# A nanobody on the helical face of a Holliday junction resolvase

This site on a Holliday junction resolvase mixes two kinds of chemistry. Hydrophobic side chains, including isoleucines, leucines and a methionine, lie among glutamates and aspartates, mostly on helices. A binder must cover the oily surface without stripping water from charges for which it offers no partner.

Target sequence: MGGKSSQQKGKRFEREVAKQINKKFETNVRRTPLSGGLNFKGDIICIDDNSIISEFSWECKNQEKLNIWKALQQSKNDAPARTMPVVVFRKNHSLDYIALELEDFLNIIKELEDLR

Starting nanobody: QVQLVESGGGLVQAGGSLRLSCAASGLDYSYYIMGWFRQAPGKEREFVAAIGFLGLTKYADSVKGRFTISRDNSKNTQYLQMNSLKPEDTAVYYCAAQDLRSSRGLDDYDYWGQGTQVTVSS

Backbone model:
Amino acid sequence: MGGKSSQQKGKRFEREVAKQINKKFETNVRRTPLSGGLNFKGDIICIDDNSIISEFSWECKNQEKLNIWKALQQSKNDAPARTMPVVVFRKNHSLDYIALELEDFLNIIKELEDLR
Amino acid sequence: QVQLVESGGGLVQAGGSLRLSCAASGLDYSYYIMGWFRQAPGKEREFVAAIGFLGLTKYADSVKGRFTISRDNSKNTQYLQMNSLKPEDTAVYYCAAQDLRSSRGLDDYDYWGQGTQVTVSS
């Protein structure tokens, strides 16, 4: 009964996340196409091949009762090689949050420290 | 098993350009800093340039503005574009990779190629 409405809610959130990224980074991020001859994974994708945004695999969840463990596992399973899996999530009346493995976050910080 | 193979070295006149390539294999999923080092005869190996997972770059002062490091993740390959070459750039150039999970900074690279000779004549 709520499948179509929940699907539209999820698609809207994906578009909103892509818009936020594009505004901050001036990038060309879109919802992941279902077809097009390429093996795209994740809920959103950056078309700019060398953008920092394309180094991540983005899963988006807009749910009142999110199973974060399943979302993180799905994100890892769906992530293309050489990408860092992340989950962007929200519920009604909340801020947007991001979850990722602690080791991955520490590696981001380490690269910043080593190369800045 | 990570392997790094350099190519693109050679003889070039001063003021010229060369592009070095480093093809990596065995990197299924990992956070690596990719780098270039060089060693002239009788000298210590020195840092040239590095590019990280996020695309951040760092250059030795002696090459800044003349050399550009880049990479193509789809080909698992990094490049060093060397412009305005000087005789002082003559060296064996080594590709290197540092696994961020075990690294102790830019001087502690885990994997090394066998090197490619660059000779810049006057």
């Amino acid at each position: 009964m709520g499948g179509k409405s929940s699907q539209q809610k999820g698609k809207r959130f994906e578009r909103e996340v892509a818009k936020q990224i594009n505004k901050k980074f001036e990038t060309n991020v879109r919802r992941t196409p279902l077809s097009g001859g390429l093996n795209f994974k994740g809920d959103i994708i950056c078309i700019d091949d060398n953008s920092i945004i394309s180094e991540f695999s983005w899963e988006c969840k807009n749910q009142e009762k999110l199973n974060i463990w399943k979302a993180l596992q799905q994100s890892k399973n769906d992530a293309p090689a050489r990408t860092m899996p992340v989950v962007v999530f929200r519920k009604n009346h909340s801020l947007d949050y991001i979850a990722l493995e602690l080791e991955d976050f520490l590696n981001i910080i380490k690269e910043l420290e080593d190369l800045r | 098993q990570v392997q790094l193979v350099e190519s693109g070295g050679g003889l070039v006149q001063a003021g010229g350009s060369l592009r070095l390539s480093c093809a990596a294999s065995g990197l299924d999923y990992s956070y690596y800093i990719m780098g270039w080092f060089r060693q002239a005869p009788g000298k210590e190996r020195e840092f040239v340039a590095a590019i990280g997972f996020l695309g951040l770059t760092k250059y030795a002062d002696s090459v800044k503005g003349r050399f550009t490091i880049s990479r193509d993740n789809s080909k698992n390959t990094q490049y060093l574009q060397m412009n305005s070459l000087k005789p002082e750039d003559t060296a064996v150039y080594y590709c290197a990779a540092q696994d961020l999970r075990s690294s102790r900074g830019l001087d502690d690279y885990d994997y090394w190629g066998q090197g490619t000779q660059v000779t810049v004549s006057s």

Both chains are numbered sequentially, without an antibody numbering scheme. All structures and binding effects here are model predictions, and experiments might show otherwise. Each step makes two replacements in the reference, the best design so far, so neither replacement is tested alone.

## CDR1 and CDR2 on the hydrophobic surface

Step 1 combines Phe53Ala and Leu54Thr. Phe53 lies against target Glu55 and Met84, Leu54 meets target Ile52, Phe56, Ile108 and Glu111, and both hydrogen-bond to Glu111 through the backbone. Once these replacements are made, the predicted interaction is undermined. The variant has no dependable placement, plausibly because both smaller side chains bury less hydrophobic surface.

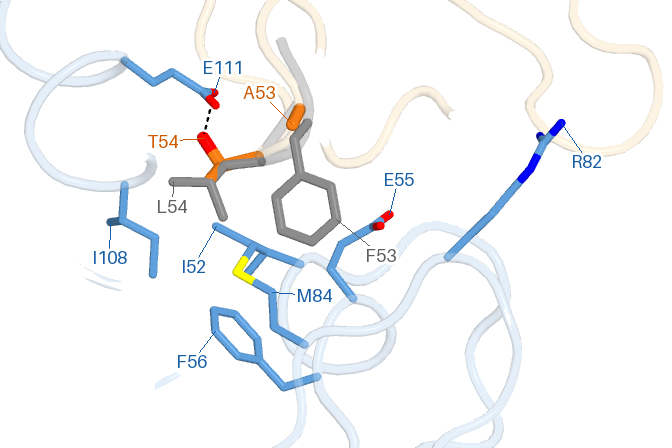
Phe53Ala and Leu54Thr near target Ile52, Phe56, Met84 and Glu111, with old side chains gray, new ones orange and target residues blue. These views use one predicted model apiece and draw its polar contacts as dashes; some don't hold up in repeat predictions, and the text doesn't count them.

Step 2 pairs Asp28Ser with Leu56Pro. Asp28 grazes target Ala81 and Arg82, while Leu56 rests on target Glu111, Leu112 and Leu115. This variant is predicted to reduce binding, and its position on the target is uncertain. Proline lacks an amide hydrogen and restricts the backbone, which may distort CDR2.

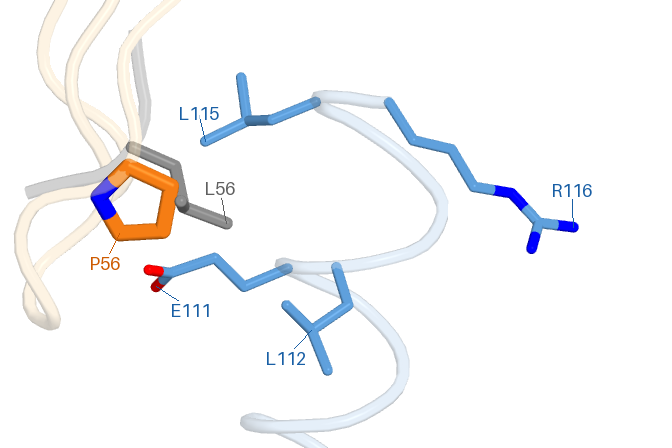
Leu56Pro beside target Glu111, Leu112 and Leu115.

Step 3 makes Tyr31Asn and Phe53Tyr. Tyr31 covers target Met84, Asp104 and Asn107, and Phe53 shares the contact with Met84. Predicted affinity turns out lower, with no reliable binding geometry. Asparagine gives up a broad ring, while the added hydroxyl at 53 may be poorly accommodated.

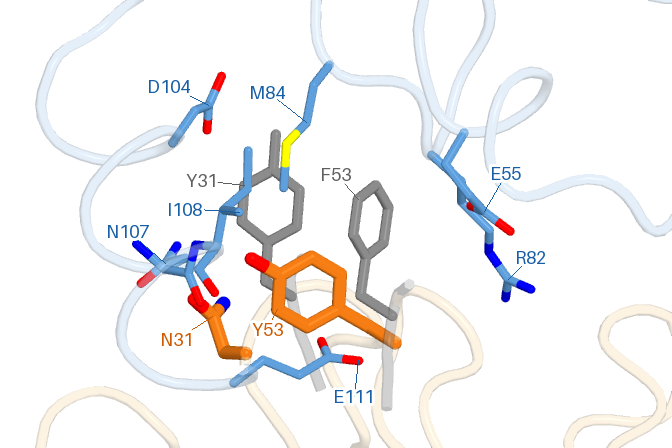
Tyr31Asn and Phe53Tyr among target Glu55, Met84, Asp104 and Asn107.

Step 4 introduces Tyr31His and Ile33Pro, changing the same tyrosine and an isoleucine that leans on target Leu115. The modelled interaction weakens, and no clear arrangement emerges. Histidine offers a smaller, more polar ring, and proline could disturb the backbone at the end of CDR1.

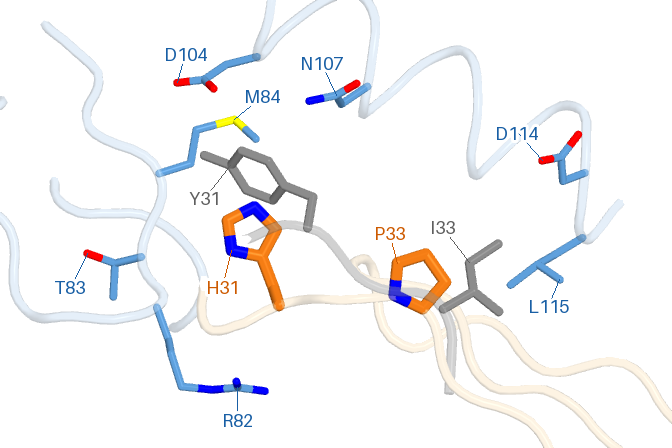
Tyr31His and Ile33Pro, laid onto the reference pose, near target Met84, Asp104 and Leu115.

## The flanks of the binding loops

Step 5 brings Ala50Val and Thr57Phe to two positions that only brush target Leu115. The expected effect is to reduce binding. The complex is too uncertain for contacts to explain this, although both larger side chains could crowd the nanobody's own structure.

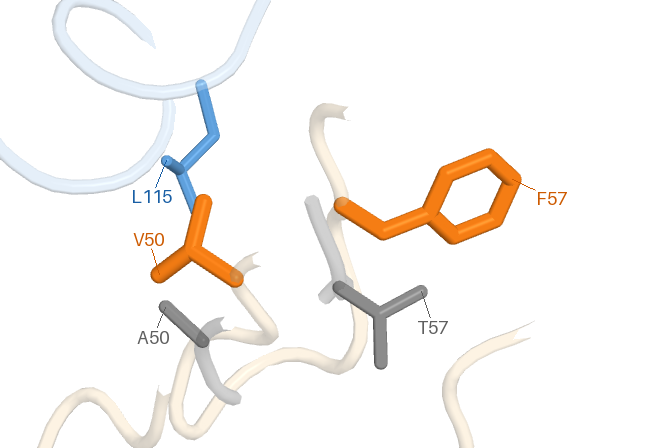
Ala50Val and Thr57Phe near target Leu115.

Step 6 joins Leu54Gly to Leu100Tyr. Leu54 sits among target Ile52, Phe56 and Ile108, whereas Leu100 skims target Asn107, Lys110, Glu111 and Asp114. Computed affinity comes out lower, and the variant finds no trustworthy placement. Glycine probably leaves the hydrophobic patch uncovered and makes the loop more flexible.

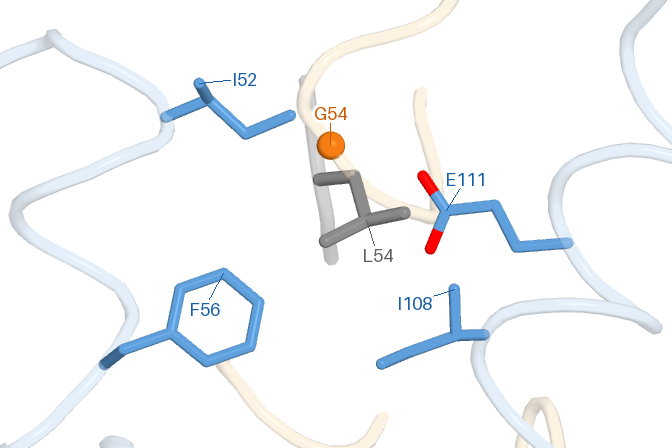
Leu54Gly, laid onto the reference pose, facing target Ile52, Phe56, Ile108 and Glu111.

Step 7 combines Ile33Val, at the contact with target Leu115, and Phe53Ser, at the contact with target Glu55 and Met84. With both in place, the predicted interaction suffers and the geometry is unresolved. Valine removes one carbon and serine an entire ring, so lost packing is a reasonable explanation.

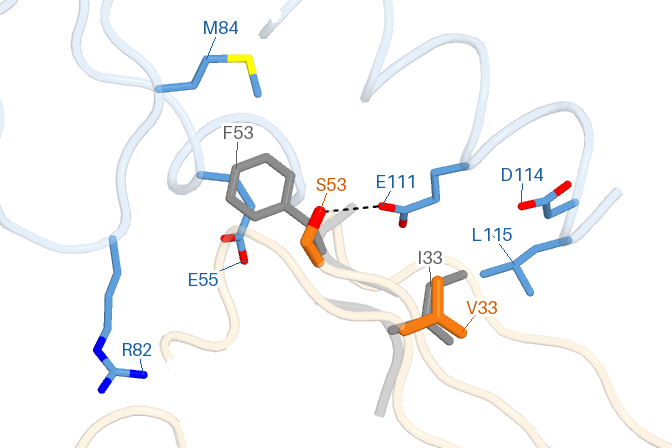
Ile33Val and Phe53Ser with target Glu55, Met84 and Leu115.

Step 8 makes Tyr31Lys and Ile51Trp. Tyr31 lies over target Met84, Asp104 and Asn107, and Ile51 has only marginal contact with target Leu115. The variant is predicted to bind less well and has no well-defined position. Lysine could in principle pair with Asp104, but losing the ring or fitting in a bulky tryptophan may cost more.

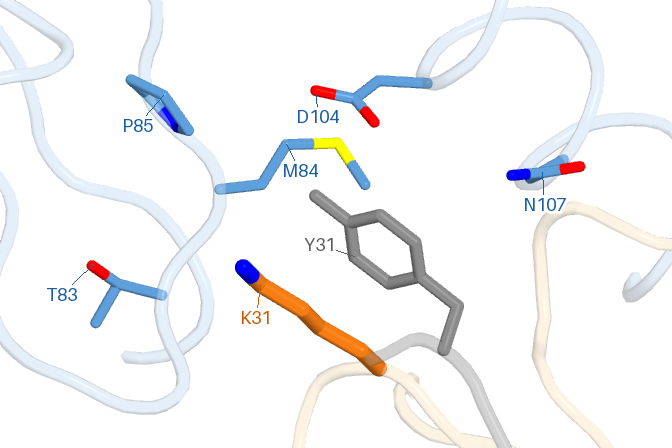
Tyr31Lys near target Met84, Asp104 and Asn107.

Step 9 pairs Asp28Glu with Ser30Arg. Asp28 lies just within reach of target Ala81 and Arg82, and Ser30 has no consistent partner. Predicted affinity turns out higher, and this variant becomes the reference. Arg30 forms a salt bridge with target Asp104, hydrogen-bonds to the backbone of target Thr83 and lies along Met84. Its long chain and charged tip suit this mixed surface. Glu28 makes no lasting contact, so arginine is the likelier source of the gain.

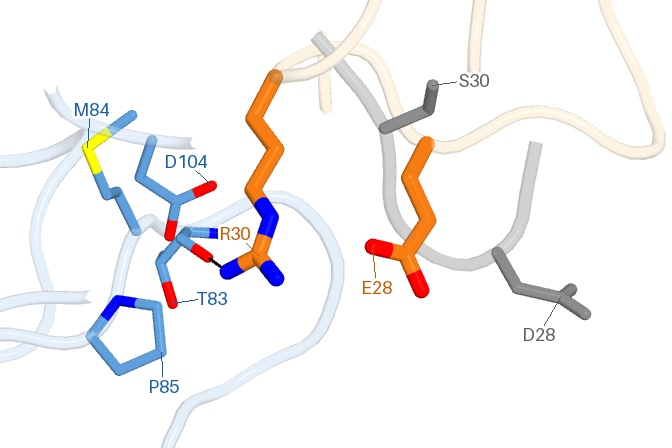
Asp28Glu and Ser30Arg near target Thr83, Met84 and Asp104, with the old binder laid onto the new pose.

## Around target Glu111 and Leu115

Step 10 introduces Ile33Leu and Gly52Arg. Ile33 rests on target Leu115, and Gly52 lightly touches target Glu111 and Leu115. Once these are made, the predicted interaction is severely undermined, leaving no credible placement. Despite the nearby acid, there may be no room for arginine where glycine stood, and leucine's different branching could add to the misfit.

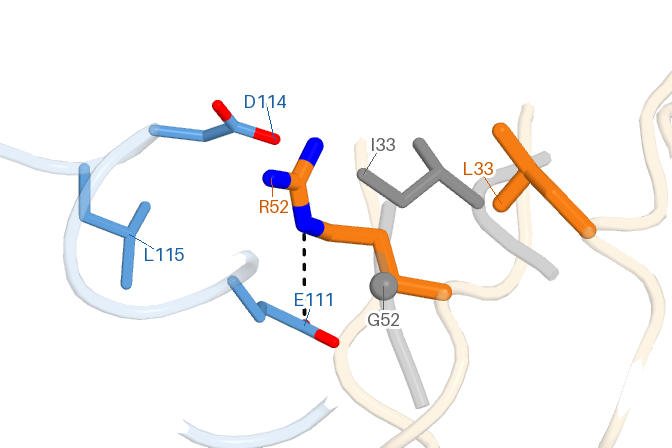
Ile33Leu and Gly52Arg beside target Glu111, Asp114 and Leu115.

Step 11 combines Leu56Ser and Arg104Tyr. Leu56 covers target Glu111, Leu112 and Leu115, while the nanobody's Arg104 grazes target Lys110. The computed effect is to reduce binding. Ser56 hydrogen-bonds to Glu111 through both backbone and side chain and still meets Leu115, but loses Leu112; Tyr104 remains peripheral. The new bonds may not repay the lost hydrophobic contact, or removing a positive charge near this acidic face may hurt.

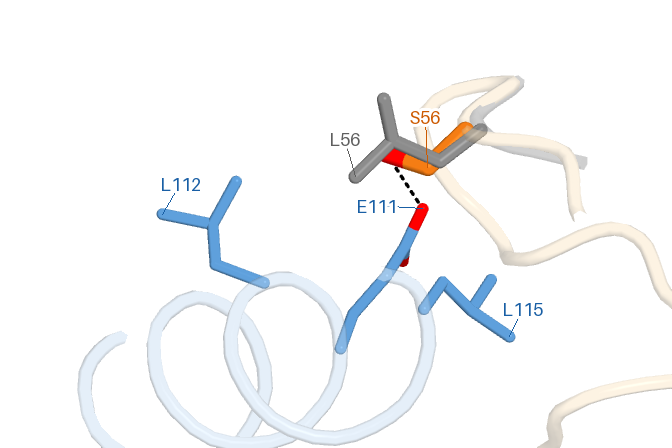
Leu56Ser against target Glu111, Leu112 and Leu115.

Step 12 makes Gly52Lys and Leu56Met. Both original residues face target Glu111 and Leu115, the leucine more closely and with Leu112 as well. Predicted affinity turns out far lower, and the complex is poorly defined. Methionine is a fairly conservative replacement, so suspicion falls again on a long side chain at 52.

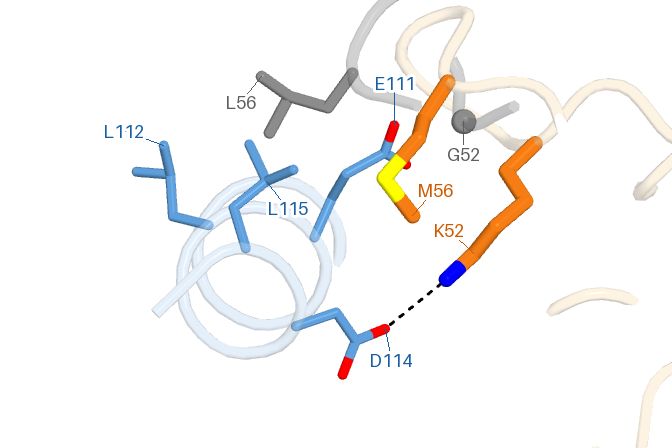
Gly52Lys and Leu56Met near target Glu111, Leu112, Asp114 and Leu115.

Step 13 joins Phe53Tyr to Ser103Tyr. Phe53 lies on target Glu55 and Met84, and Ser103 has no regular target contact. The modelled interaction is greatly weakened, with no convincing geometry. Contacts cannot explain the loss, but Phe53Tyr is shared with step 3, suggesting that a hydroxyl fits poorly here.

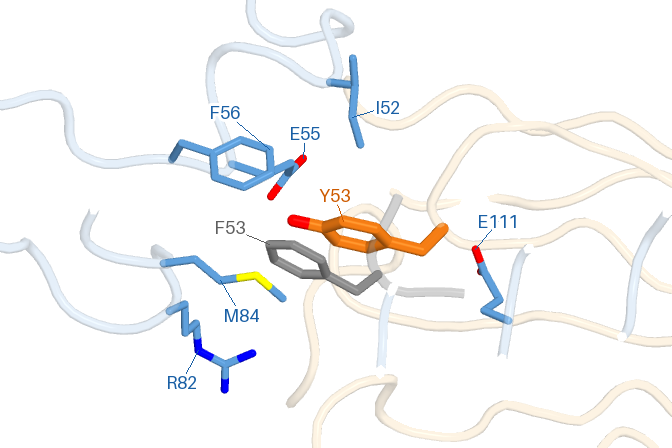
Phe53Tyr among target Ile52, Glu55, Phe56, Met84 and Glu111.

Step 14 pairs Tyr29Val with Leu54Lys. In this reference Tyr29 just brushes target Arg82, while Leu54 contacts target Ile52, Phe56, Ile108 and Glu111. The variant is expected to reduce binding sharply and cannot be placed reliably. Burying a charge among hydrophobic residues is probably costly, even with glutamates close by.

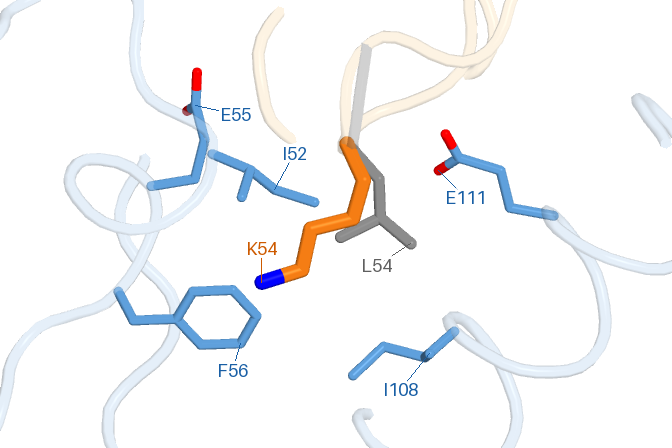
Leu54Lys, laid onto the reference pose, near target Ile52, Phe56, Ile108 and Glu111.

Step 15 introduces Leu54Ile and Leu56Thr. The first leucine occupies that same hydrophobic patch, and the second spans target Glu111, Leu112 and Leu115. Computed affinity turns out higher, and both replacements pass into the reference. Ile54 keeps its backbone hydrogen bond and gains target Leu112 in place of Phe56. Thr56 bonds to Glu111 through backbone and side chain while touching Leu115, and the nanobody's Gly55 adds another backbone bond to Glu111.

Serine made the same bonds from position 56 in step 11, so those alone seem insufficient. The difference may lie in threonine's methyl group, in Ile54 taking over the Leu112 contact, or in keeping the nanobody's Arg104.

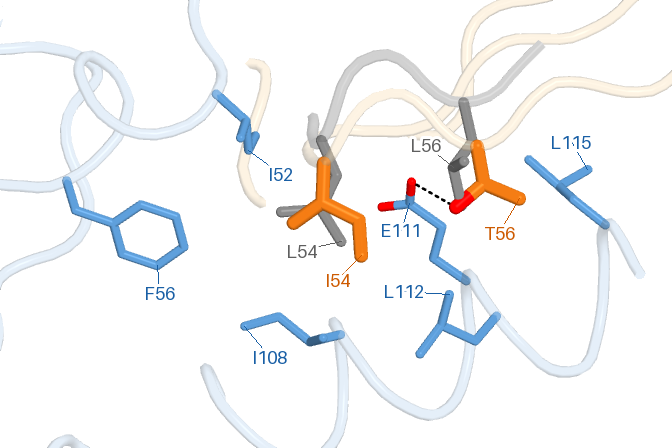
Leu54Ile and Leu56Thr against target Ile52, Ile108, Glu111, Leu112 and Leu115.

## CDR1 and CDR3 along the edges of the site

Step 16 combines Arg30Ala and Leu100Tyr. Arg30 engages target Thr83, Met84 and Asp104, and Leu100 now rests on target Asn107 and Lys110. With these replacements, the predicted interaction is badly undermined. Ala30 holds no contact, and Tyr100 keeps only Asn107. Phe53 trades target Glu55 for Asn107 and Glu111, and Arg101 leaves target Glu103. Losing the arginine's bonds is a likely cause, though tyrosine may contribute.

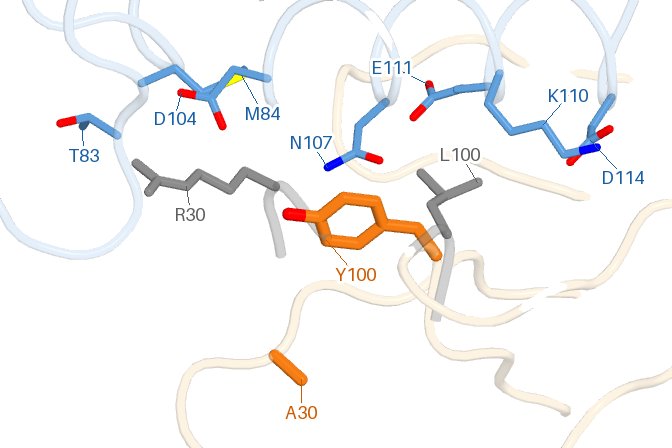
Arg30Ala and Leu100Tyr with target Thr83, Met84, Asp104, Asn107 and Lys110.

Step 17 makes Tyr29Pro and Gln98Lys. Tyr29 by now has no stable target contact, and Gln98 only grazes target Asp114. The predicted effect is to improve binding, and the variant becomes the reference. Lys98 forms a salt bridge with Asp114, and Pro29 settles against target Arg82. Arg30, Phe53 and Leu100 gain packing on target Asp104, Thr83 and Glu111 respectively, although framework Arg71 loses its salt bridge to target Glu55. The new charge pair and a stiffer CDR1 may both help.

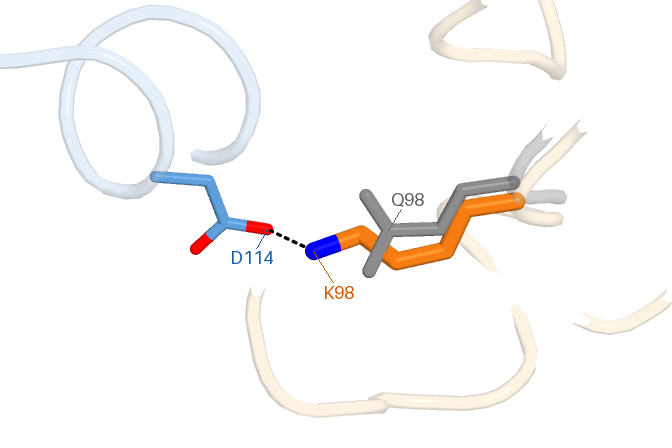
Gln98Lys beside target Asp114.

Step 18 pairs Lys98Tyr with Leu100Tyr. Lys98 holds the salt bridge to target Asp114, and Leu100 lies on target Asn107, Lys110 and Glu111. Predicted affinity turns out lower. Tyr98 hydrogen-bonds to Asp114, while Tyr100 retains the leucine's contacts and adds a hydrogen bond to Glu111. These neutral bonds apparently fail to make up for the charge pair.

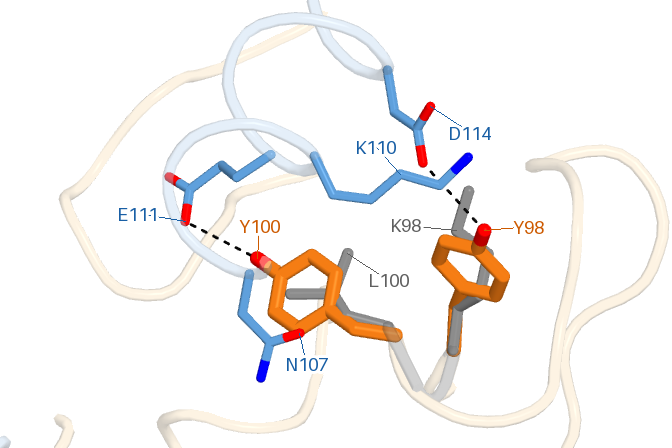
Lys98Tyr and Leu100Tyr along target Asn107, Lys110, Glu111 and Asp114.

Step 19 introduces Ile33Gly and Thr57Ile. Ile33 now contacts both Asp114 and Leu115 of the target, and Thr57 skims Leu115. Once these are made, the modelled interaction is much weaker and the placement becomes unreliable. Glycine probably leaves a gap that isoleucine at the peripheral position 57 cannot fill.

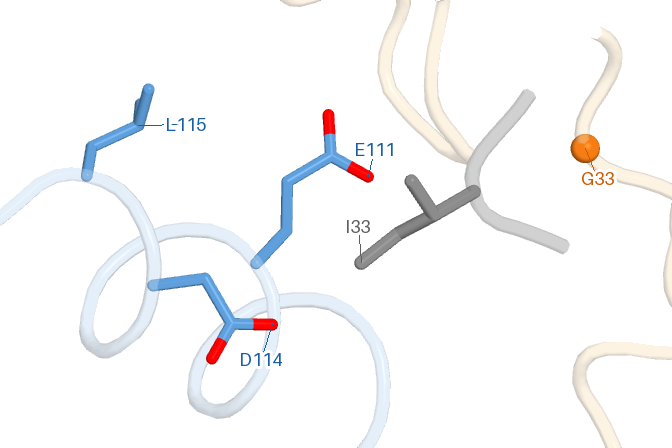
Ile33Gly near target Glu111, Asp114 and Leu115.

## The whole interface

The best design is that of step 17, carrying Asp28Glu, Tyr29Pro, Ser30Arg, Leu54Ile, Leu56Thr and Gln98Lys. It is predicted to bind far better than the starting nanobody, with a confidently modelled interface.

Final nanobody: QVQLVESGGGLVQAGGSLRLSCAASGLEPRYYIMGWFRQAPGKEREFVAAIGFIGTTKYADSVKGRFTISRDNSKNTQYLQMNSLKPEDTAVYYCAAKDLRSSRGLDDYDYWGQGTQVTVSS

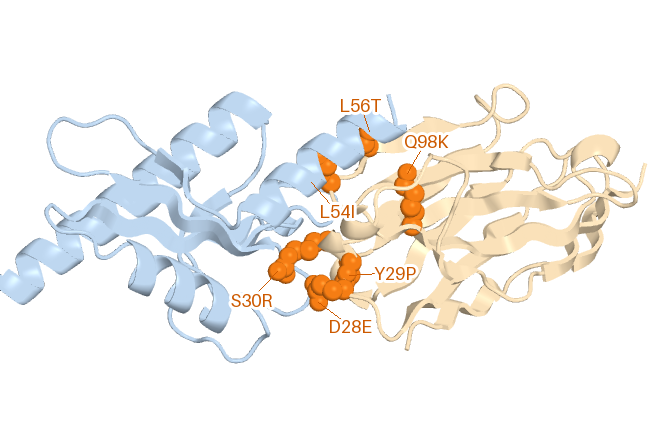
The final complex, with the target pale blue, the nanobody pale orange and side chains that differ from the start as orange spheres.

The predictions favor a hydrophobic center supplied largely by CDR2. Phenylalanine at 53 covers target Met84, and a branched aliphatic residue at 54 meets target Ile52, Phe56, Ile108 and Leu112. Isoleucine at 33 rests on target Leu115. The backbone from 53 to 56 hydrogen-bonds to target Glu111, joined by the hydroxyl of Thr56.

At the edges, the predictions favor positive side chains that reach specific acids: arginine at 30 for target Asp104 and lysine at 98 for target Asp114. Pro29 against target Arg82 and Leu100 along the target helix add packing.

Because replacements come in pairs, the cautions are inferences. The predictions argue against long side chains in place of Gly52, small or charged residues at 54, proline at 56, and departures from Phe53 or Ile33. Every variant that replaces Tyr31 or puts tyrosine at 100 also fares worse. Charge and hydrogen bonding appear most useful where they leave the hydrophobic fit intact.